# Design review: a minibinder against a MobB domain-containing protein

The target is a molybdopterin-guanine dinucleotide biosynthesis protein B (MobB) domain-containing protein from Pseudomonadota.

Target sequence: MRVYGVIGWKNAGKTSLMERLVAEITRRGFTVSTVKHVHHDVDLDQPGKDSHRHRAAGASEVVLASAHRFALMREHRGREPDLPEVLARMAPVDLILVEGYKRDAHAKIEVFRREAGHDLIQPGDALVRAVATDTALEPLPVPLLDLNNTAQIADFILAEVGLGAGLAL

Starting binder sequence: NDDGGDGDDAARERRRQFYIGLYRITMALMRIVADMINRAHKKLAKAGGRRARRLRRLIAFLNAIIDLLSRIRNANLDLAQ

Predicted structure:
């Protein structure tokens, strides 16, 4: 199972790119799952929903299951699981795309938009293997990809993880 | 046929935790190598001629080590599942 990351500052376009990559890589016939690091301020469910009520009452896990979907929410004892623990519990797929976790040591691309108002991460992190951007940048030691060209970015990621067009399964 | 007892579940969890541990070690090694690459790039920015060529070869070698460690990490993840 292969792992590849998408990082960038807030409002750089990470979530939009993640959605486009999942659609494109799935369209190419690969199975894809995602992991996103979510800050504790983000609600996973809404107050008033049965799952929220069960968690608020102290349930250690809440499972929502239907014919088409399965969701598990697990409350952790004393510590947040790290990325390896999360990955080890996921069902096998061809590729896992990781949104965020910029300090973790998986290979990743950086999404960069100048409007987001932050500096590039890549110059300080050799695990950032390319920068996907919509603006002109000075040369970097890694490829510059067009943020709006989903096929180009998917080609790069699949080649990086050994799932490129020449690796028919 | 597996008996499916608590002992088997505990053994599966210990195995998972062992390979997660190896994954973490591999990630730590990858971070060390990535820091070496970063430092080599800083030196390359100031270098010319033969020294620049040696630094580019070093960076290429260190990137190859990152690729190898990534495959080992992926294998440990597969074994943890």
């Amino acid at each position: 199972m292969r792992v590849y990351g998408v990082i960038g500052w807030k409002n750089a376009g990470k979530t939009s790119l993640m959605e486009r990559l999942v659609a494109e890589i799935t369209r190419r016939g690969f199975t894809v799952s995602t992991v996103k690091h979510v800050h504790h301020d983000v609600d996973l469910d809404q107050p008033g929903k049965d799952s929220h009520r069960h968690r608020a009452a102290g349930a250690s896990e809440v499972v929502l299951a239907s014919a088409h979907r399965f969701a598990l929410m697990r409350e952790h004892r004393g510590r947040e699981p790290d990325l390896p623990e999360v990955l080890a519990r996921m069902a096998p797929v061809d590729l896992i795309l990781v949104e965020g976790y910029k300090r973790d040591a998986h290979a990743k691309i950086e999404v960069f938009r100048r409007e987001a108002g932050h500096d590039l991460i890549q110059p300080g992190d050799a695990l950032v293997r390319a920068v996907a951007t919509d603006t002109a940048l000075e040369p970097l030691p890694v490829p510059l990809l067009d943020l709006n060209n989903t096929a180009q970015i998917a080609d790069f990621i699949l080649a990086e993880v050994g799932l490129g067009a020449g690796l028919a399964l | 046929n597996d008996d499916g007892g608590d002992g088997d579940d505990a053994a599966r969890e210990r195995r998972r935790q062992f390979y997660i541990g190896l994954y973490r070690i591999t990630m730590a090694l990858m971070r060390i190598v990535a820091d070496m690459i970063n430092r080599a790039h800083k030196k390359l920015a100031k270098a010319g001629g033969r020294r620049a060529r040696r630094l580019r070869r070093l960076i290429a070698f260190l990137n190859a080590i990152i690729d190898l460690l990534s495959r080992i990490r992926n294998a440990n993840l597969d074994l943890a599942q």

All structures and binding effects described here are predicted by computation, not measured in a laboratory.

## Round 1: R24Y+N74D

R24Y+N74D against this target: predicted to be strongly unfavorable relative to the starting design. Binder R24, on helix 1, forms salt bridges with target D82 and E85 and rests against P84, while binder N74, on helix 2, only grazes target M1, R2 and V3. The variant has no reliably modelled complex, so its new contacts are unknown. Removing a positive charge beside two carboxylates is a plausible cost, but either substitution could be responsible. The starting design stays.

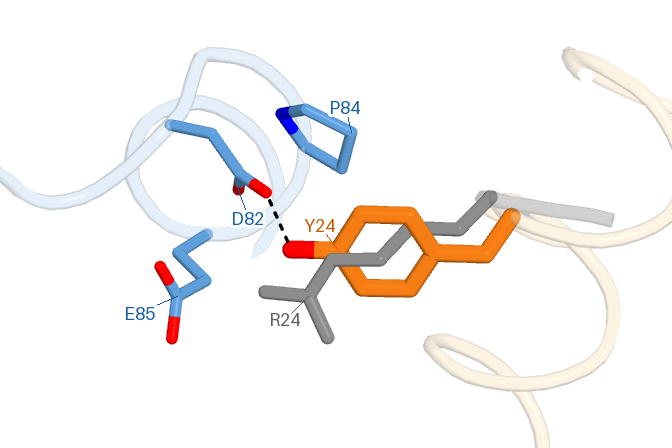
Binder substitution R24Y, with the old side chain in gray, the new one in orange, and target D82, P84 and E85 in blue. Here and below, any dashes link polar atoms that lie close in one sampled model; a bond that most other predictions lack is treated as absent in the text.

## Round 2: N38T+N76L

Once N38T+N76L is introduced, the design is predicted to bind more tightly. On helix 1, binder N38 hydrogen-bonds to the backbone of target G124 and A126. T38 keeps the A126 bond and packs against G124, a combination that suits threonine's hydroxyl and methyl groups. Binder N63 also gains a hydrogen bond to target R129.

Binder position 76 makes no lasting target contact before or after, though leucine may stabilize helix 2. The two contributions cannot be separated, and both substitutions are carried forward.

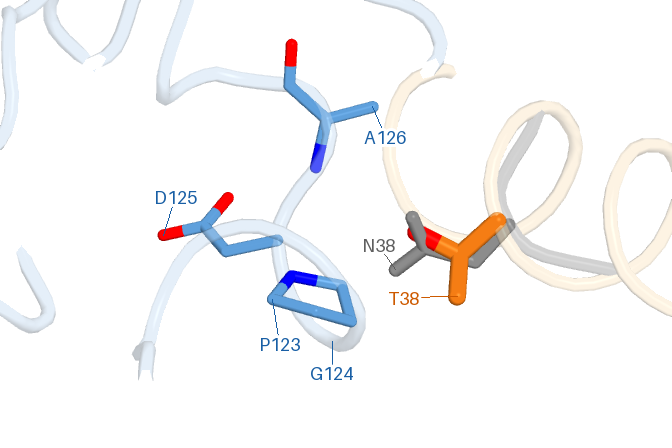
Binder substitution N38T beside target P123, G124, D125 and A126.

## Round 3: M27Y+R31W

The M27Y+R31W mutant is expected to bind far less avidly than the best design so far. On helix 1, binder M27 lies against target P84, D104 and A105. One turn along, binder R31 hydrogen-bonds to the backbone of target R103 and pairs with D125, despite the nearby positive charge of K108.

The mutant cannot be placed on the target with confidence. Two large rings may crowd this surface, and tryptophan cannot replace the salt bridge. Neither substitution is kept.

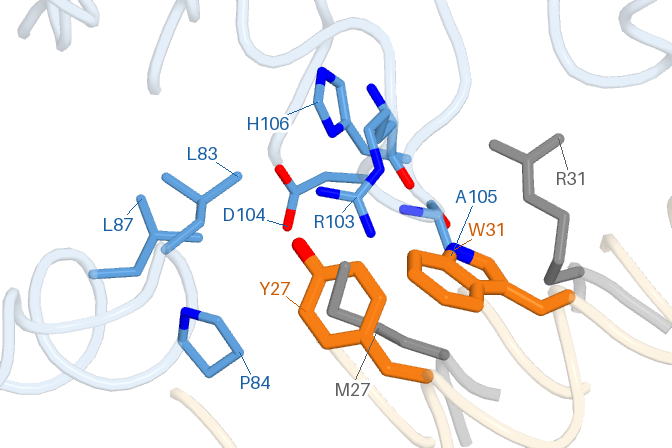
Binder substitutions M27Y+R31W among target residues including P84, R103, D104 and A105.

## Round 4: M27F+R31Q

M27F+R31Q is predicted to strongly disfavor complex formation, and again no dependable binding geometry emerges. Glutamine can donate hydrogen bonds, but it lacks the reach of binder R31 and the charge that complements target D125. Phenylalanine puts another rigid ring in place of the binder's flexible M27. Rounds 3 and 4 both add a ring at 27 and remove the arginine at 31, so they cannot show which matters more. The pair is dropped.

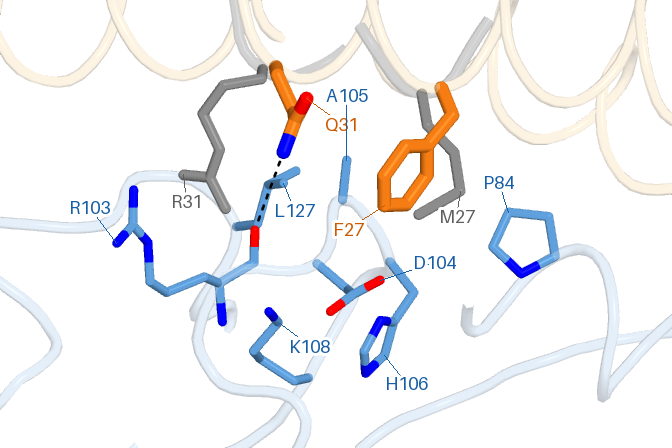
Binder substitutions M27F+R31Q near target residues including P84, R103, A105 and K108.

## Round 5: N74W

N74W is evaluated for its effect on binding, and the prediction is favorable. In the best design so far, binder N74 contacts only target M1. W74 instead packs against target R2, V3 and V161. The broad indole probably buries nonpolar surface on the two valines that a small amide leaves uncovered.

The gain comes even though binder M27 loses contact with target A105, and binder N63 and Q81 lose their respective hydrogen bonds to target R129 and the L87 backbone. N74W is carried forward.

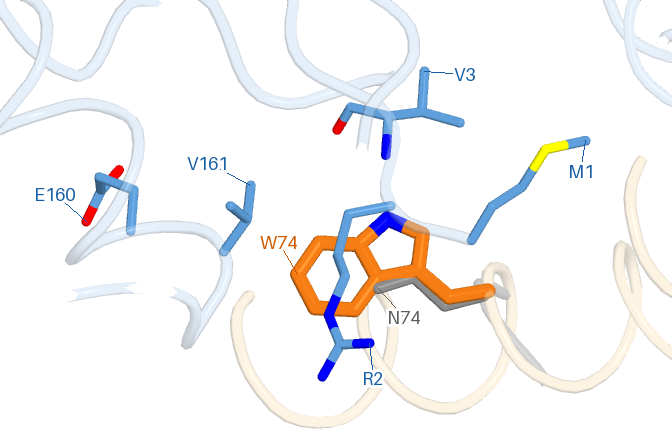
Binder substitution N74W with target M1, R2, V3, E160 and V161.

## Round 6: A28G

A28G against this target: essentially no predicted effect. Neither alanine nor glycine at this helix 1 position makes a persistent target contact, which is consistent with the methyl group being dispensable for binding. The binder keeps A28.

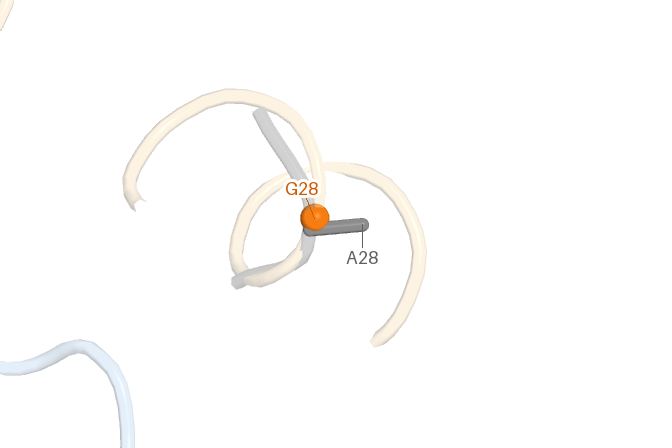
Binder substitution A28G, with no target residue near enough to be drawn.

## Round 7: A34M+D78L

With A34M+D78L in place, the design becomes a much weaker binder in the prediction. Binder A34, on helix 1, sits against target L127, and binder D78, on helix 2, hydrogen-bonds to the backbone of target M1. The variant's placement is too uncertain to read new contacts from. Methionine may be too large for the space at 34, and a leucine side chain cannot make the hydrogen bond at 78. Either could explain the loss, and both are discarded.

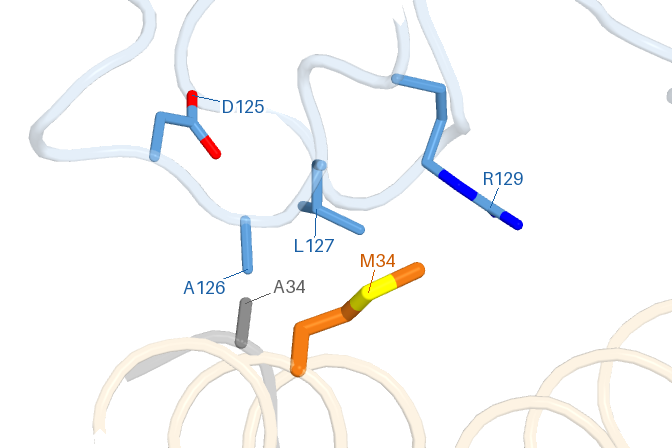
Binder substitution A34M beside target D125, A126, L127 and R129.

## Round 8: A34I

The A34I mutant is expected to bind much less avidly than the best design so far. Here, replacing the alanine that touches target L127 is enough by itself to leave no credible model of the complex. Isoleucine and methionine are both hydrophobic and both larger than alanine, so the likely problem is room: helix 1 seems to approach the target too closely for extra bulk. Binder A34 stays.

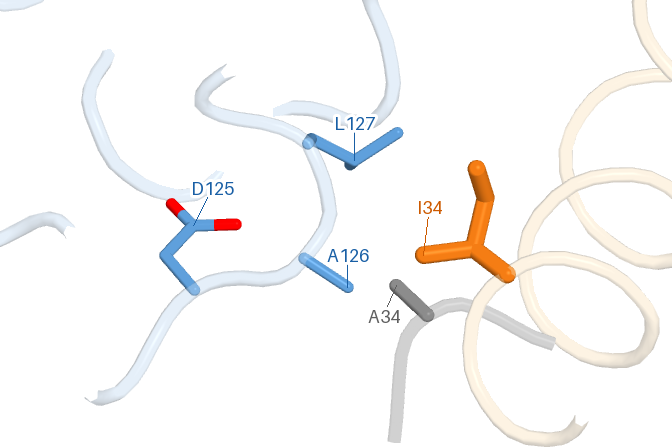
Binder substitution A34I beside target D125, A126 and L127.

## Round 9: R73Q

R73Q is predicted to favor complex formation. On helix 2, binder R73 hydrogen-bonds to the backbone of target A105 and leans on H106. Q73 keeps only the hydrogen bond. Meanwhile, binder M30 gains packing against target H106 and L127, binder M27 regains target A105, and binder L77 loses target M1. The shorter, neutral side chain may let helix 1 settle more closely while still satisfying the target backbone. R73Q is carried forward.

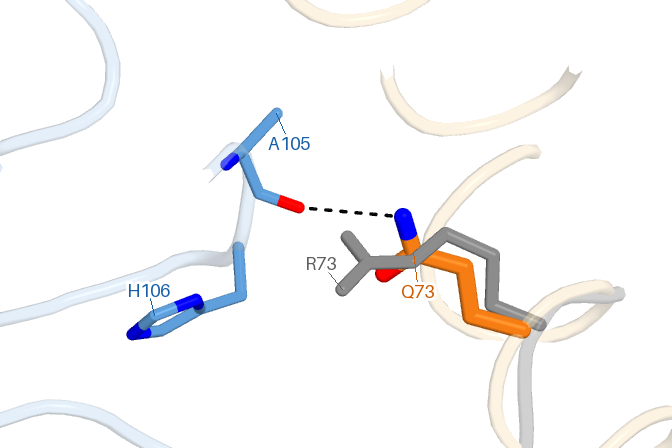
Binder substitution R73Q with target A105 and H106.

## Round 10: I20R+L77F

For the effect of I20R+L77F on binding, the computed call is strongly unfavorable. On helix 1, binder I20 covers target P84, E85 and A88, whereas R20 keeps only P84 and E85. Binder E13 loses its salt bridge to target R89, and binder R16 draws away from target A88 and R89.

On helix 2, binder L77 touches target L87, and F77 also reaches M1 and I96. Binder D67 ends up near the like charge of target E160. Repulsion from target R89 or wedging by the larger ring could be shifting the binder, but neither is isolated. The pair is not kept.

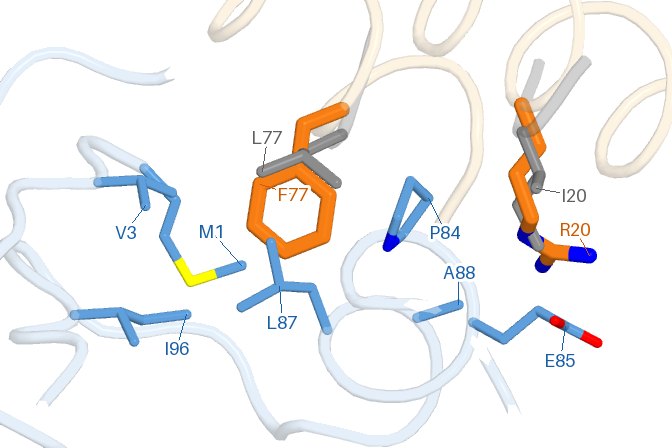
Binder substitutions I20R+L77F with target residues including M1, P84, E85, L87, A88 and I96.

## Round 11: R24K

R24K against this target: no appreciable effect is predicted. Binder R24 bridges to both target D82 and E85, while K24 keeps the D82 bridge and packs against P84. Together with round 1, this suggests that positive charge matters more here than arginine's particular shape. The binder retains R24.

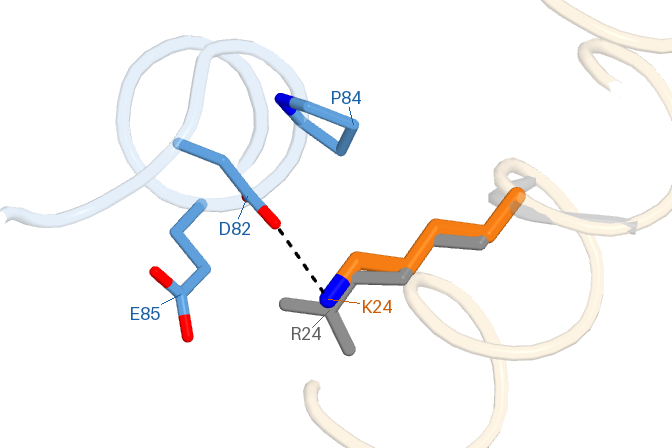
Binder substitution R24K with target D82, P84 and E85.

## Round 12: M27A

Once M27A is introduced, predicted binding is neither clearly tighter nor clearly weaker. Binder M27 packs against target P84, D104 and A105, while A27 merely brushes A105. Binder M30 also loses target L127. The contacts do not explain why this costs so little. Since the methionine is dispensable, any harm from position 27 in rounds 3 and 4 would more likely come from added bulk. M27 stays.

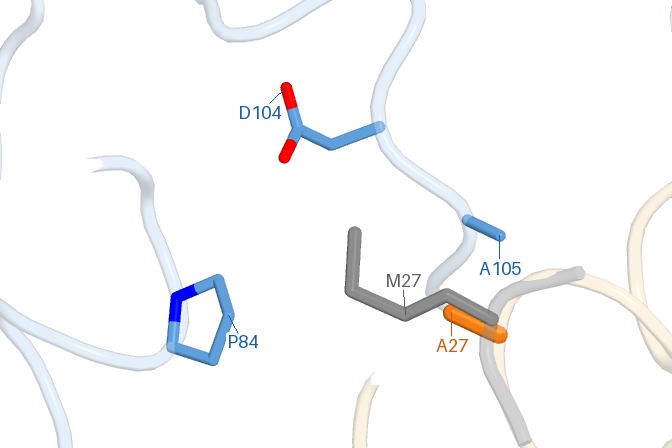
Binder substitution M27A with target P84, D104 and A105.

## Round 13: A80V

The A80V mutant is expected to bind about as well as the best design so far. At the end of helix 2, valine turns a glancing contact with target A88 into real packing, and binder L77 and Q81 pick up target M1 and P92, respectively. In exchange, binder E13 loses its salt bridge to target R89, while binder R16 and Q81 lose their contacts with target A88. The changes appear to cancel, and A80V is not adopted.

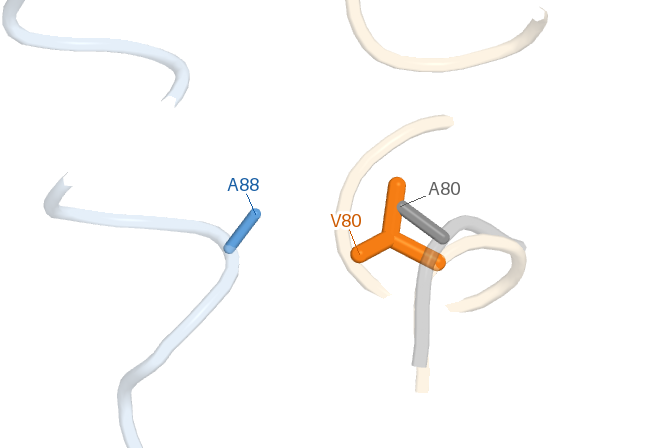
Binder substitution A80V beside target A88.

## Round 14: I20E

I20E is predicted to leave complex formation largely unaffected. Binder E20 keeps the isoleucine's packing against target E85 and A88, gives up P84 and adds a salt bridge to R89. Binder R24 takes up the contact with target P84, and binder L77 touches target M1. The new ion pair may only repay the cost of partly burying a carboxylate. The binder keeps I20.

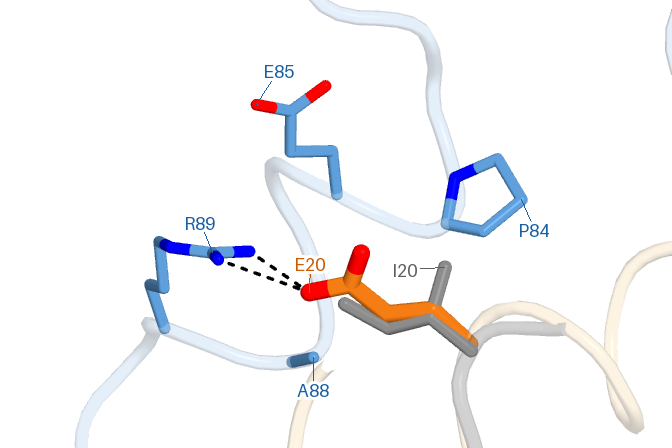
Binder substitution I20E with target P84, E85, A88 and R89.

## Round 15: W74M

W74M is assessed for its effect on binding, and the computed call is unfavorable. Binder M74 still reaches target R2 and V161 but loses the contact that W74 makes with V3. This supports the reading of round 5: the patch seems to need a side chain that is broad as well as hydrophobic. W74 stays.

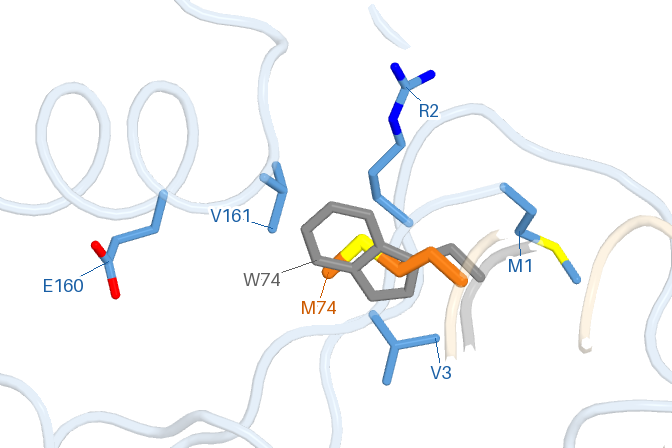
Binder substitution W74M with target M1, R2, V3, E160 and V161.

## The final design and what the target favors

The best design overall comes from round 9 and carries N38T+R73Q+N74W+N76L. It is predicted to bind far better than the starting design, with a confidently modelled interface.

Final binder sequence: NDDGGDGDDAARERRRQFYIGLYRITMALMRIVADMITRAHKKLAKAGGRRARRLRRLIAFLNAIIDLLSRIQWALLDLAQ

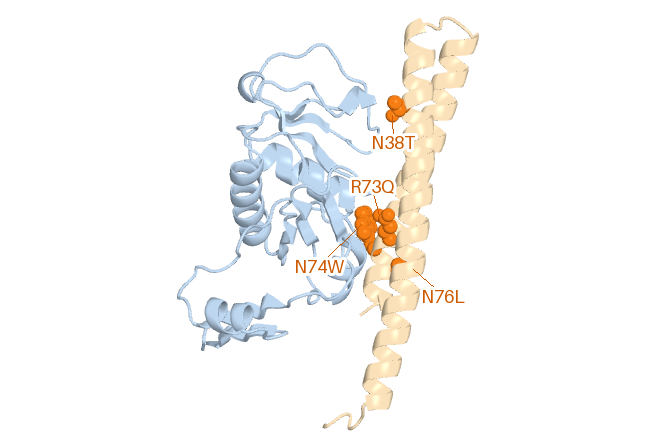
The whole final complex, with the target in pale blue, the binder in pale orange and the side chains that differ from the start as orange spheres.

On binder helix 2, the predictions favor tryptophan at 74 across target R2, V3 and V161, and glutamine over arginine at 73 against the target A105 backbone. These are the two gains traced to single substitutions. Alongside them, binder I66, D67, L77 and D78 engage target L127, R129, L87 and M1, respectively.

On binder helix 1, the predictions favor a small residue at 34 against target L127. They also appear to favor a positive charge at 24 for target D82 and arginine at 31 for target R103 and D125, although those charges are removed only in paired substitutions. Threonine at 38, against target G124, is favored in combination with leucine at 76.

The binder tolerates E20, K24, A27, G28 and V80 individually, without predicted gain. The clearest things to avoid are bulk at 34 and a smaller side chain at 74. Rings at 27 or 77, arginine at 20 and leucine at 78 are suspect, but each appears only within an unfavorable pair.